# Side-chain swaps in a nanobody against a SWIM zinc finger family protein

The target is a SWIM zinc finger family protein from Plasticicumulans sp., or possibly one domain of it: MSETLETLLTPMTLVRSTDRATLQRAQPYAEGDAITWLTVEPQRLEARVQGSRPQPYVVEFAVRNDELRRRCNCPMGNEGGFCKHLAAVALAWLAGRAAAGLTEGELPTIRRHLQSLPAAELVELLMQHAVEDQALRARLLR

The starting binder is a nanobody (VHH): DVQLVESGGGLVQPGGSLRLSCAASESISSSLLLAWYRQGPGEQRELVAVIFSNGFTGYADSVKGRFTISRDNAKNMVYLLMSNLRPEDTAVYYCNRNFGGPWGQGTQVTVSS

The two are predicted to dock like this:
């Protein structure tokens, strides 16, 4: 019944909310370590984005009345604009959602299992995945 | 200035399928997102599908379940597989990266009985 971030903060919504220049400026923030996740829940996320000033900006996406609300305390965000900090958090969140593709609680279980395996089995799991995943191969061959 | 060249359009009957291709003049492996847009007669250009560098995809509601976007970074290609085509899918289709311009010539898709 109720909408969630997964249903409202989508790739299409992001692309429709902003422009090329803003997304281009957001990309380094999303790919680097400028973002600190404070809250990540089905209907709300909050993060800090380190800009050029000492105090990071605070970014929020929330579902209110089945509508997506967004907020950033930078100058553009305070005026209601879709700033590069909002775009960066959205990009990073969507990137994590694509990688996750998971059911609730699944990641802690997987981590525990992987931590219990000997190195030789971890290598074999990675090799099996690398056969089918070009991006993983590229990373491993660096 | 990246060149993107669309191809694969044509005349098809309702319910038919087409695969559109987009060849890039430069590597697309570093492109954050790639997208297909379309513009029907007398309409504004609309976003149809997106694919992010991590493989995550999104679709307009009007094409969800019927269209599939994909990318082949090794070949510098983006594809749009269109199934169960309808007359309202008739448009010139364009690909684009990182919302970038300029736009190419596009490829015409006409769905008519």
């Amino acid at each position: 019944m109720s909408e969630t971030l997964e249903t409202l903060l989508t790739p299409m919504t992001l692309v429709r909310s902003t422009d090329r220049a803003t997304l281009q400026r957001a990309q380094p923030y999303a790919e680097g370590d400028a973002i600190t996740w404070l809250t990540v829940e089905p209907q709300r996320l909050e993060a800090r984005v380190q800009g050029s000033r000492p105090q990071p900006y605070v970014v929020e996406f929330a579902v209110r009345n089945d509508e997506l609300r967004r907020r950033c305390n930078c100058p553009m965000g305070n005026e209601g604009g879709f700033c590069k900090h909002l775009a960066a958090v959205a990009l990073a969140w969507l990137a994590g959602r694509a990688a996750a593709g998971l059911t609730e609680g699944e990641l802690p279980t997987i981590r525990r299992h992987l931590q219990s395996l000997p190195a030789a089995e971890l290598v074999e799991l990675l090799m099996q995945h690398a056969v089918e995943d070009q991006a993983l191969r590229a990373r491993l061959l660096r | 200035d990246v060149q993107l060249v669309e191809s694969g359009g044509g005349l098809v009957q309702p319910g038919g399928s087409l695969r559109l291709s987009c060849a890039a003049s430069e590597s697309i492996s570093s492109s954050l997102l790639l997208a297909w847009y379309r513009q029907g007669p007398g309409e504004q250009r609309e976003l149809v599908a997106v694919i992010f560098s991590n493989g995550f995809t999104g679709y307009a509601d009007s094409v969800k379940g019927r269209f599939t976007i994909s990318r082949d970074n090794a070949k510098n290609m983006v594809y749009l597989l269109m199934s169960n085509l309808r007359p309202e899918d008739t448009a010139v289709y364009y690909c684009n990266r990182n919302f970038g311009g300029p736009w190419g010539q596009g490829t015409q898709v006409t769905v008519s009985s």

The target site includes helical residues Pro11, Met12, Val15, Arg16, Arg20, Leu23, Gln24, Gln27, Leu91, Leu94, Ala95, Arg97 and Ala98, and loop residues Thr18, Asp19, Leu102, Thr103 and Glu104. Every structure and binding outcome here is computed, not measured.

Residues are numbered sequentially, without an antibody scheme. Each design is built on and compared with the best so far, the current lead. At first this is the starting nanobody, which has no reliable modelled position on the target.

## 1. What does L32K do in CDR1?

Predicted affinity is lower. Neither the leucine nor the lysine version settles into a dependable pose, so contacts cannot explain the difference.

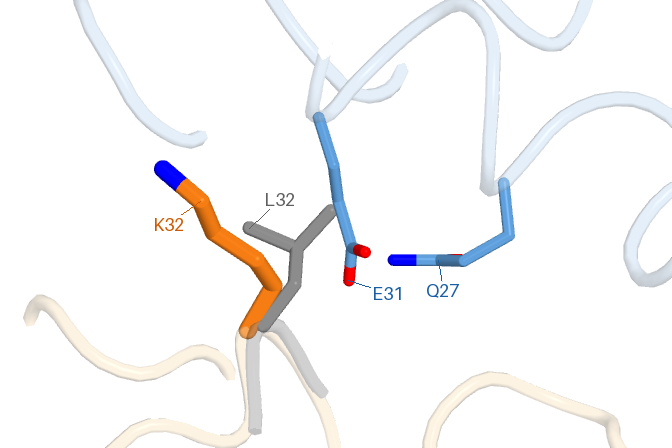
L32K near target Gln27 and Glu31, with the old binder laid onto the new pose; close-ups show the old side chain gray, the new one orange and target residues blue. In every panel, a dashed line is a polar contact in that particular model; the text goes by what most predictions agree on, which may be fewer bonds.

## 2. How do N98D and F99I fare together in CDR3?

Computed binding goes up, and this design becomes the current lead. A credible pose appears: binder Asp98 lies against target Arg20 and forms a salt bridge with it, while binder Ile99 packs against target Val15 and Asp19. Charge pairing and a compact hydrophobic side chain could both help, but neither swap can be credited alone.

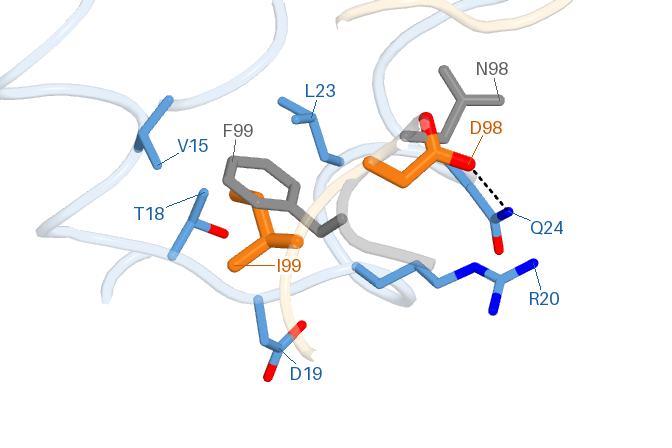
N98D and F99I with target Val15, Thr18, Asp19, Arg20, Leu23 and Gln24.

## 3. What follows from N54S in CDR2?

Predicted affinity increases, so the swap is kept. Binder Asn54 only grazes target Ala95, and the smaller serine has no consistent contact, which leaves the gain unexplained.

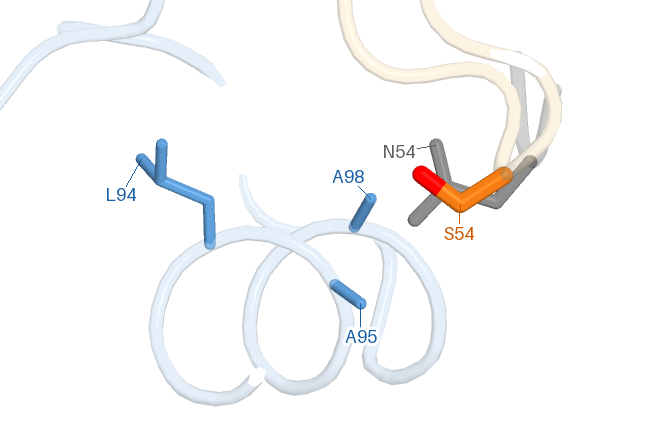
N54S with target Leu94, Ala95 and Ala98.

## 4. How does F52W compare in CDR2?

It comes out behind in the prediction. Binder Phe52 rests on target Pro11, Leu14, Val15 and Leu91. Tryptophan trades Pro11 for Leu23, which binder Ile99 now also reaches. The patch is hydrophobic, but the larger ring may fit it awkwardly.

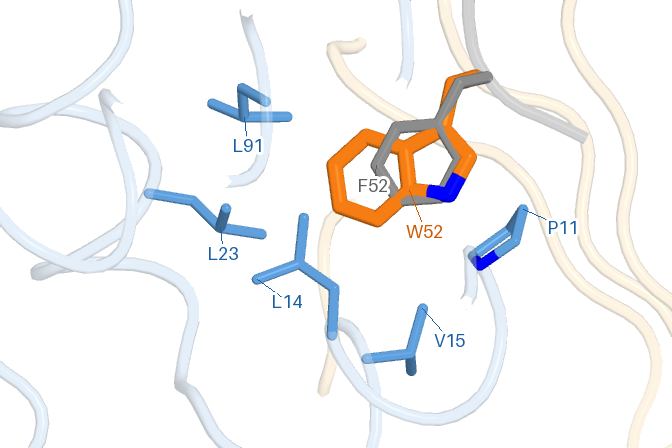
F52W with target Pro11, Leu14, Val15, Leu23 and Leu91.

## 5. What is the effect of G58L in CDR2?

The swap is predicted to be very harmful. Binder Gly58 just brushes target Pro11 and Met12, and with leucine there the model finds no reliable pose. There may be little room for a side chain.

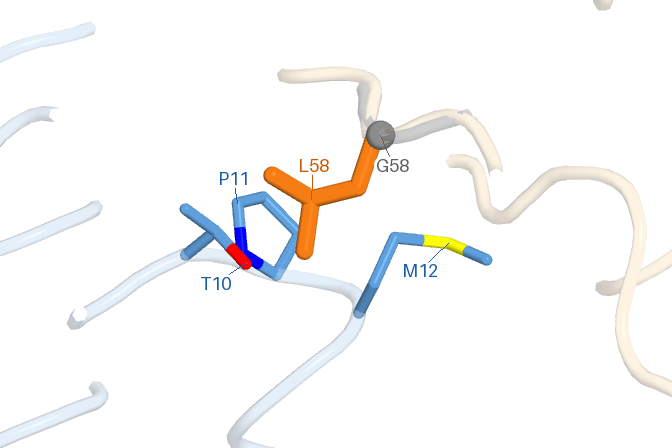
G58L laid onto the earlier design's pose, near target Thr10, Pro11 and Met12.

## 6. What happens with D98Y in CDR3?

Computed binding goes down sharply. The salt bridge to target Arg20 disappears, Tyr98 lies against target Gln27, and the nanobody shifts. Binder Leu32 leaves target Leu23 for Ala30, Glu31 and Ala95, while binder Phe52 and Phe56 lose target Val15 and Ala95, respectively. Aspartate seems to help hold the pose.

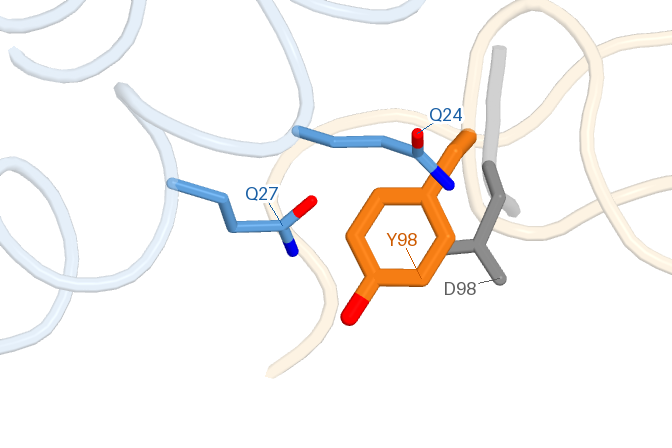
D98Y near target Gln24 and Gln27, with the old binder laid onto the new pose.

## 7. And D98G, at the same position?

Predicted affinity is far lower, and no dependable pose remains. Glycine removes the side chain that pairs with target Arg20 and may loosen the loop. Tyrosine's bulk is therefore unlikely to be the whole explanation for the previous result.

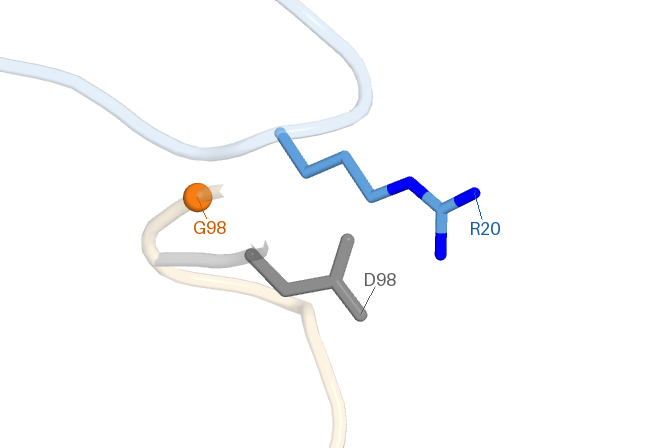
D98G laid onto the earlier design's pose, near target Arg20.

## 8. What does F56K do in CDR2?

It is predicted to be harmless but no real help, so the current lead stays. Binder Phe56 covers target Pro11, Leu94, Ala95 and Ala98, whereas lysine keeps only Pro11. Binder Leu33 and Ile99 gain contact with target Leu23, which may offset the loss.

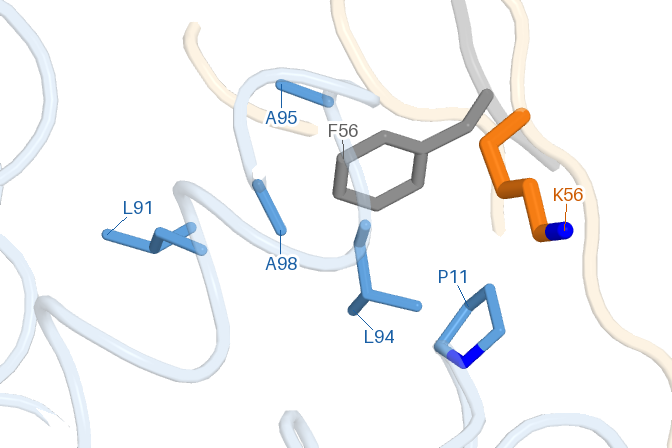
F56K with target Pro11, Leu91, Leu94, Ala95 and Ala98.

## 9. How does I99Y fare in CDR3?

Predicted affinity decreases greatly. Binder Ile99 nestles against target Val15, Thr18 and Asp19, but tyrosine gives these up and only skims Arg20. Binder Leu32 picks up target Leu91. The long aromatic side chain probably cannot occupy the space that suits isoleucine.

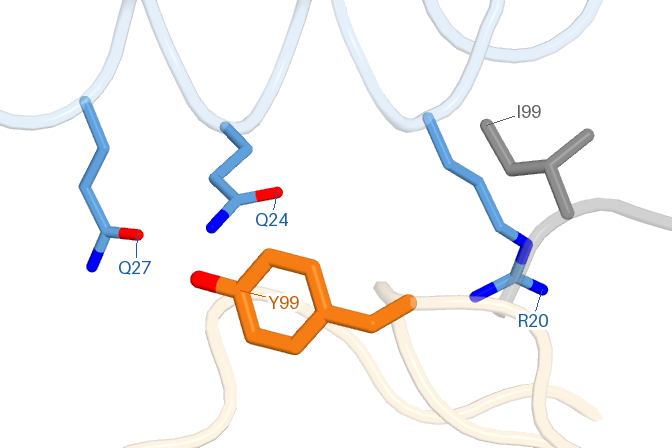
I99Y near target Arg20, Gln24 and Gln27, with the old binder laid onto the new pose.

## 10. What comes of G58S in CDR2?

Computed binding goes down. Serine sits more firmly than glycine against target Pro11 and Met12 and hydrogen-bonds to Glu104. Binder Leu32, Leu33 and Val50 also gain packing, and binder Arg97 moves away from the like-charged target Arg20. However, binder Phe52 loses target Val15 and Phe56 loses Ala95, suggesting that even a small side chain disturbs the neighbouring fit.

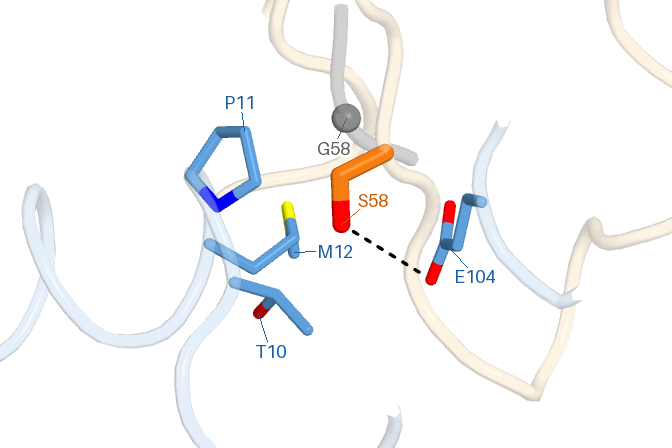
G58S with target Thr10, Pro11, Met12 and Glu104.

## 11. How do F56I and G58A compare as a CDR2 pair?

They come out behind in the prediction. Binder Ile56 keeps target Pro11, Leu94 and Ala98 but loses Ala95, and Ala58 presses on target Pro11 and Met12. Binder Ile99 gains target Leu23, while binder Arg97 and Gly101 gain backbone hydrogen bonds to target Arg20. The decline fits a preference for glycine at 58, though either swap could be responsible.

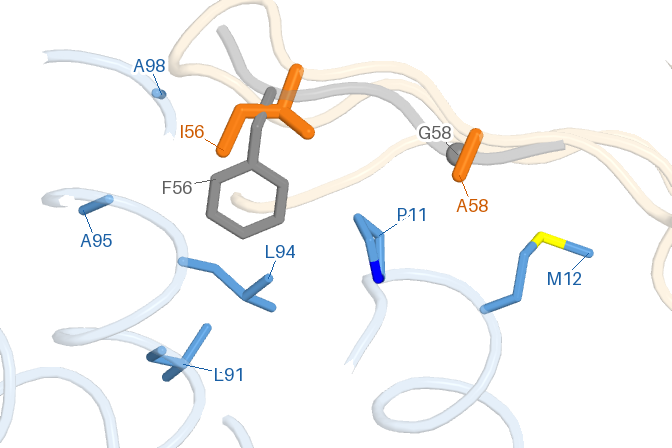
F56I and G58A with target Pro11, Met12, Leu91, Leu94, Ala95 and Ala98.

## 12. What is the effect of F52L in CDR2?

Predicted affinity is much higher, making this the current lead. Leucine keeps target Pro11 and exchanges Leu14, Val15 and Leu91 for Leu94. Binder Leu33 now reaches target Val15 and Leu23, and binder Val50 reaches Met12, although binder Phe56 comes off target Ala95 and Asp98 stops packing against Arg20. A smaller hydrophobic residue may let its neighbours settle closer, which agrees with the tryptophan result.

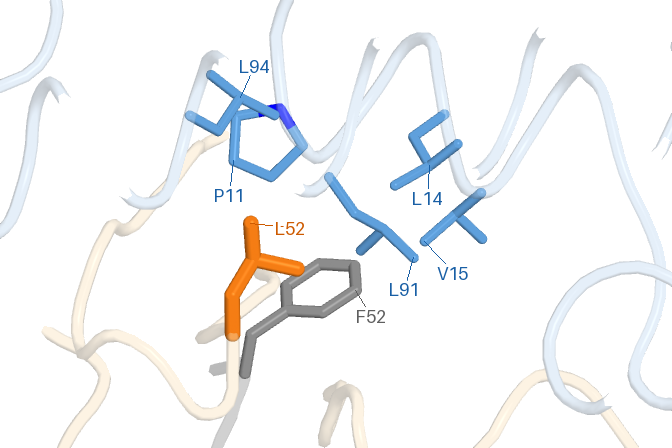
F52L with target Pro11, Leu14, Val15, Leu91 and Leu94.

## 13. What happens with L32I in CDR1?

The swap is predicted to be helpful and is carried forward. Isoleucine retains leucine's contacts with target Leu23 and Gln27 and adds Gln24 and Leu91. The two side chains are the same size, so branching nearer the backbone probably gives the closer fit.

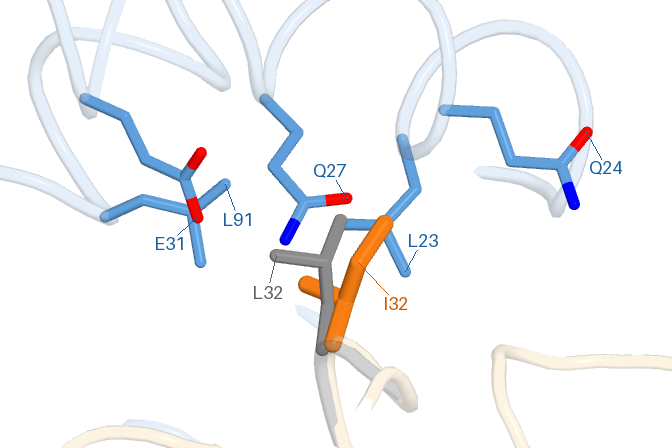
L32I with target Leu23, Gln24, Gln27, Glu31 and Leu91.

## 14. What follows from G58A in CDR2 with G100T in CDR3?

Predicted affinity decreases. Binder Ala58 rests on target Pro11, where glycine lightly touches Pro11, Met12 and Glu104. Binder Thr100 merely grazes target Arg20, and the backbone hydrogen bonds from binder positions 100 and 101 to that arginine are lost. Threonine may reshape the loop, but the two effects cannot be separated.

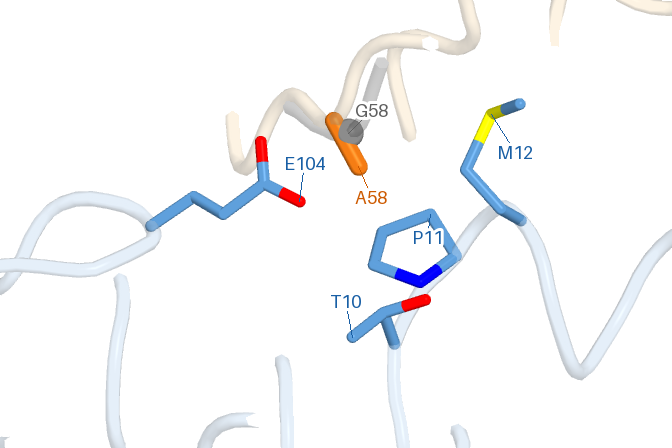
G58A with target Thr10, Pro11, Met12 and Glu104.

## 15. How does D98P fare in CDR3?

It comes out far behind in the prediction. In the current lead, binder Asp98 makes a backbone hydrogen bond to target Arg20; proline lies against Val15 instead. Binder Ile99 loses Val15, and Gly101 loses its bond to Arg20. Proline's rigid ring probably distorts the loop around the arginine.

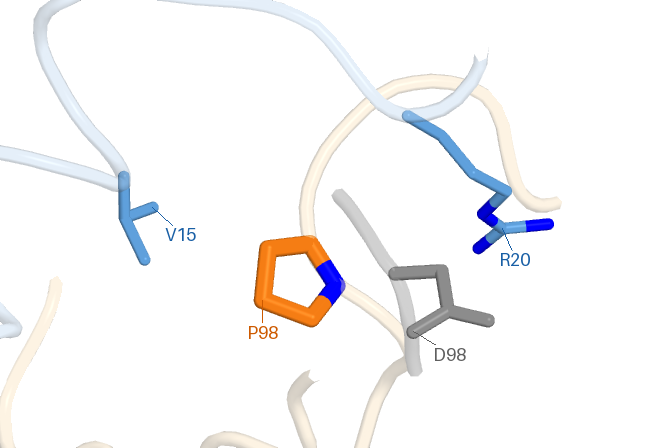
D98P near target Val15 and Arg20, with the old binder laid onto the new pose.

## 16. What does G101E do in CDR3?

Computed binding is essentially unchanged, and the swap is not kept. Glutamate makes the same backbone hydrogen bond to target Arg20 as glycine and adds no salt bridge. A backbone contact may depend little on this side chain.

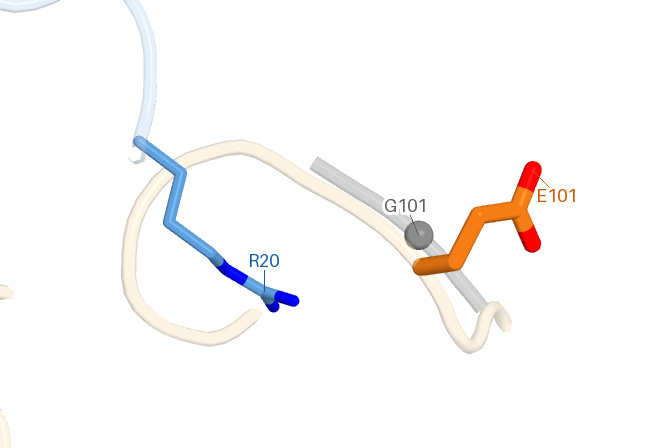
G101E with target Arg20.

## 17. What comes of L33F in CDR1?

Predicted affinity is much lower. Phenylalanine keeps leucine's contacts with target Val15 and Leu23 and adds Leu14, while binder Ile99 gains a backbone hydrogen bond to target Arg20. These gains do not explain the drop, though the ring may crowd the hydrophobic patch.

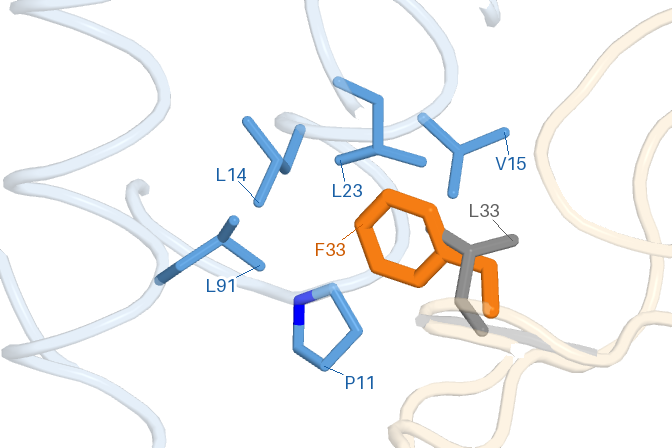
L33F with target Pro11, Leu14, Val15, Leu23 and Leu91.

## 18. How does L52I compare in CDR2?

Predicted affinity is about the same, so leucine stays. Both side chains sit against target Pro11 and Leu94, suggesting that size matters more than branching here.

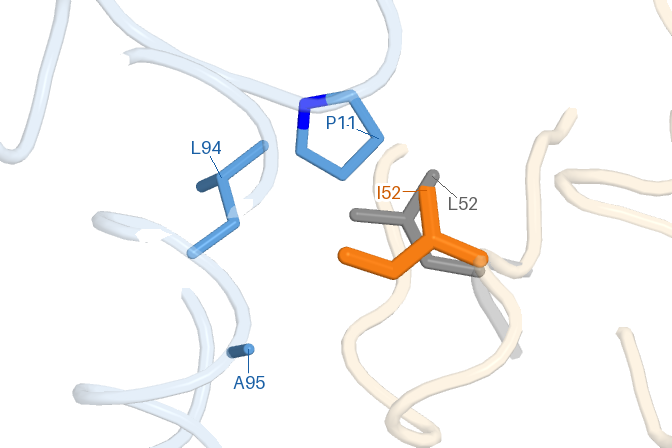
L52I with target Pro11, Leu94 and Ala95.

## What this target wants from a binder

The best design is number 13, which carries L32I, F52L, N54S, N98D and F99I. Its predicted affinity is far higher than the start's, and its interface is modelled with confidence.

Its sequence is: DVQLVESGGGLVQPGGSLRLSCAASESISSSILLAWYRQGPGEQRELVAVILSSGFTGYADSVKGRFTISRDNAKNMVYLLMSNLRPEDTAVYYCNRDIGGPWGQGTQVTVSS

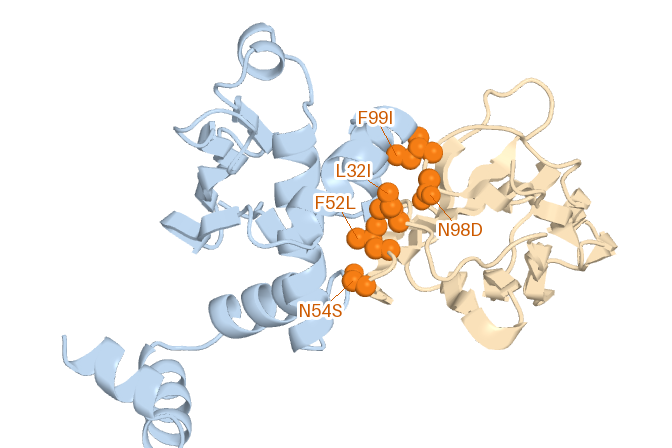
The whole final complex, with the target pale blue, the binder pale orange and side chains that differ from the start as orange spheres.

The predictions favor medium-sized aliphatic side chains against the target's hydrophobic helical surface: binder Ile32 on Leu23 and Leu91, Leu33 on Val15 and Leu23, leucine or isoleucine at 52 on Pro11 and Leu94, and Ile99 on Val15, Thr18, Asp19 and Leu23. Binder Leu47 and Val50, both untested, cover target Met12 and Val15. Binder Phe56 spreads from target Pro11 to Glu104, though lysine is tolerated there in an earlier lead, and serine is preferred to asparagine at 54.

The polar anchor is target Arg20, held by backbone hydrogen bonds from binder residues 97 to 101 and a salt bridge from Asp1. Aspartate is favored at binder position 98, even though its early salt bridge is absent from the final model. Target Glu104 pairs with binder Lys64 and makes a backbone hydrogen bond with Tyr59.

The predictions argue against aromatic rings at binder positions 33, 52 and 99, against tyrosine, glycine or proline at 98, and against replacing Gly58. Lysine at 32 and threonine at 100 are also suspect, on weaker evidence. Throughout, they favor a close fit over simply adding contacts.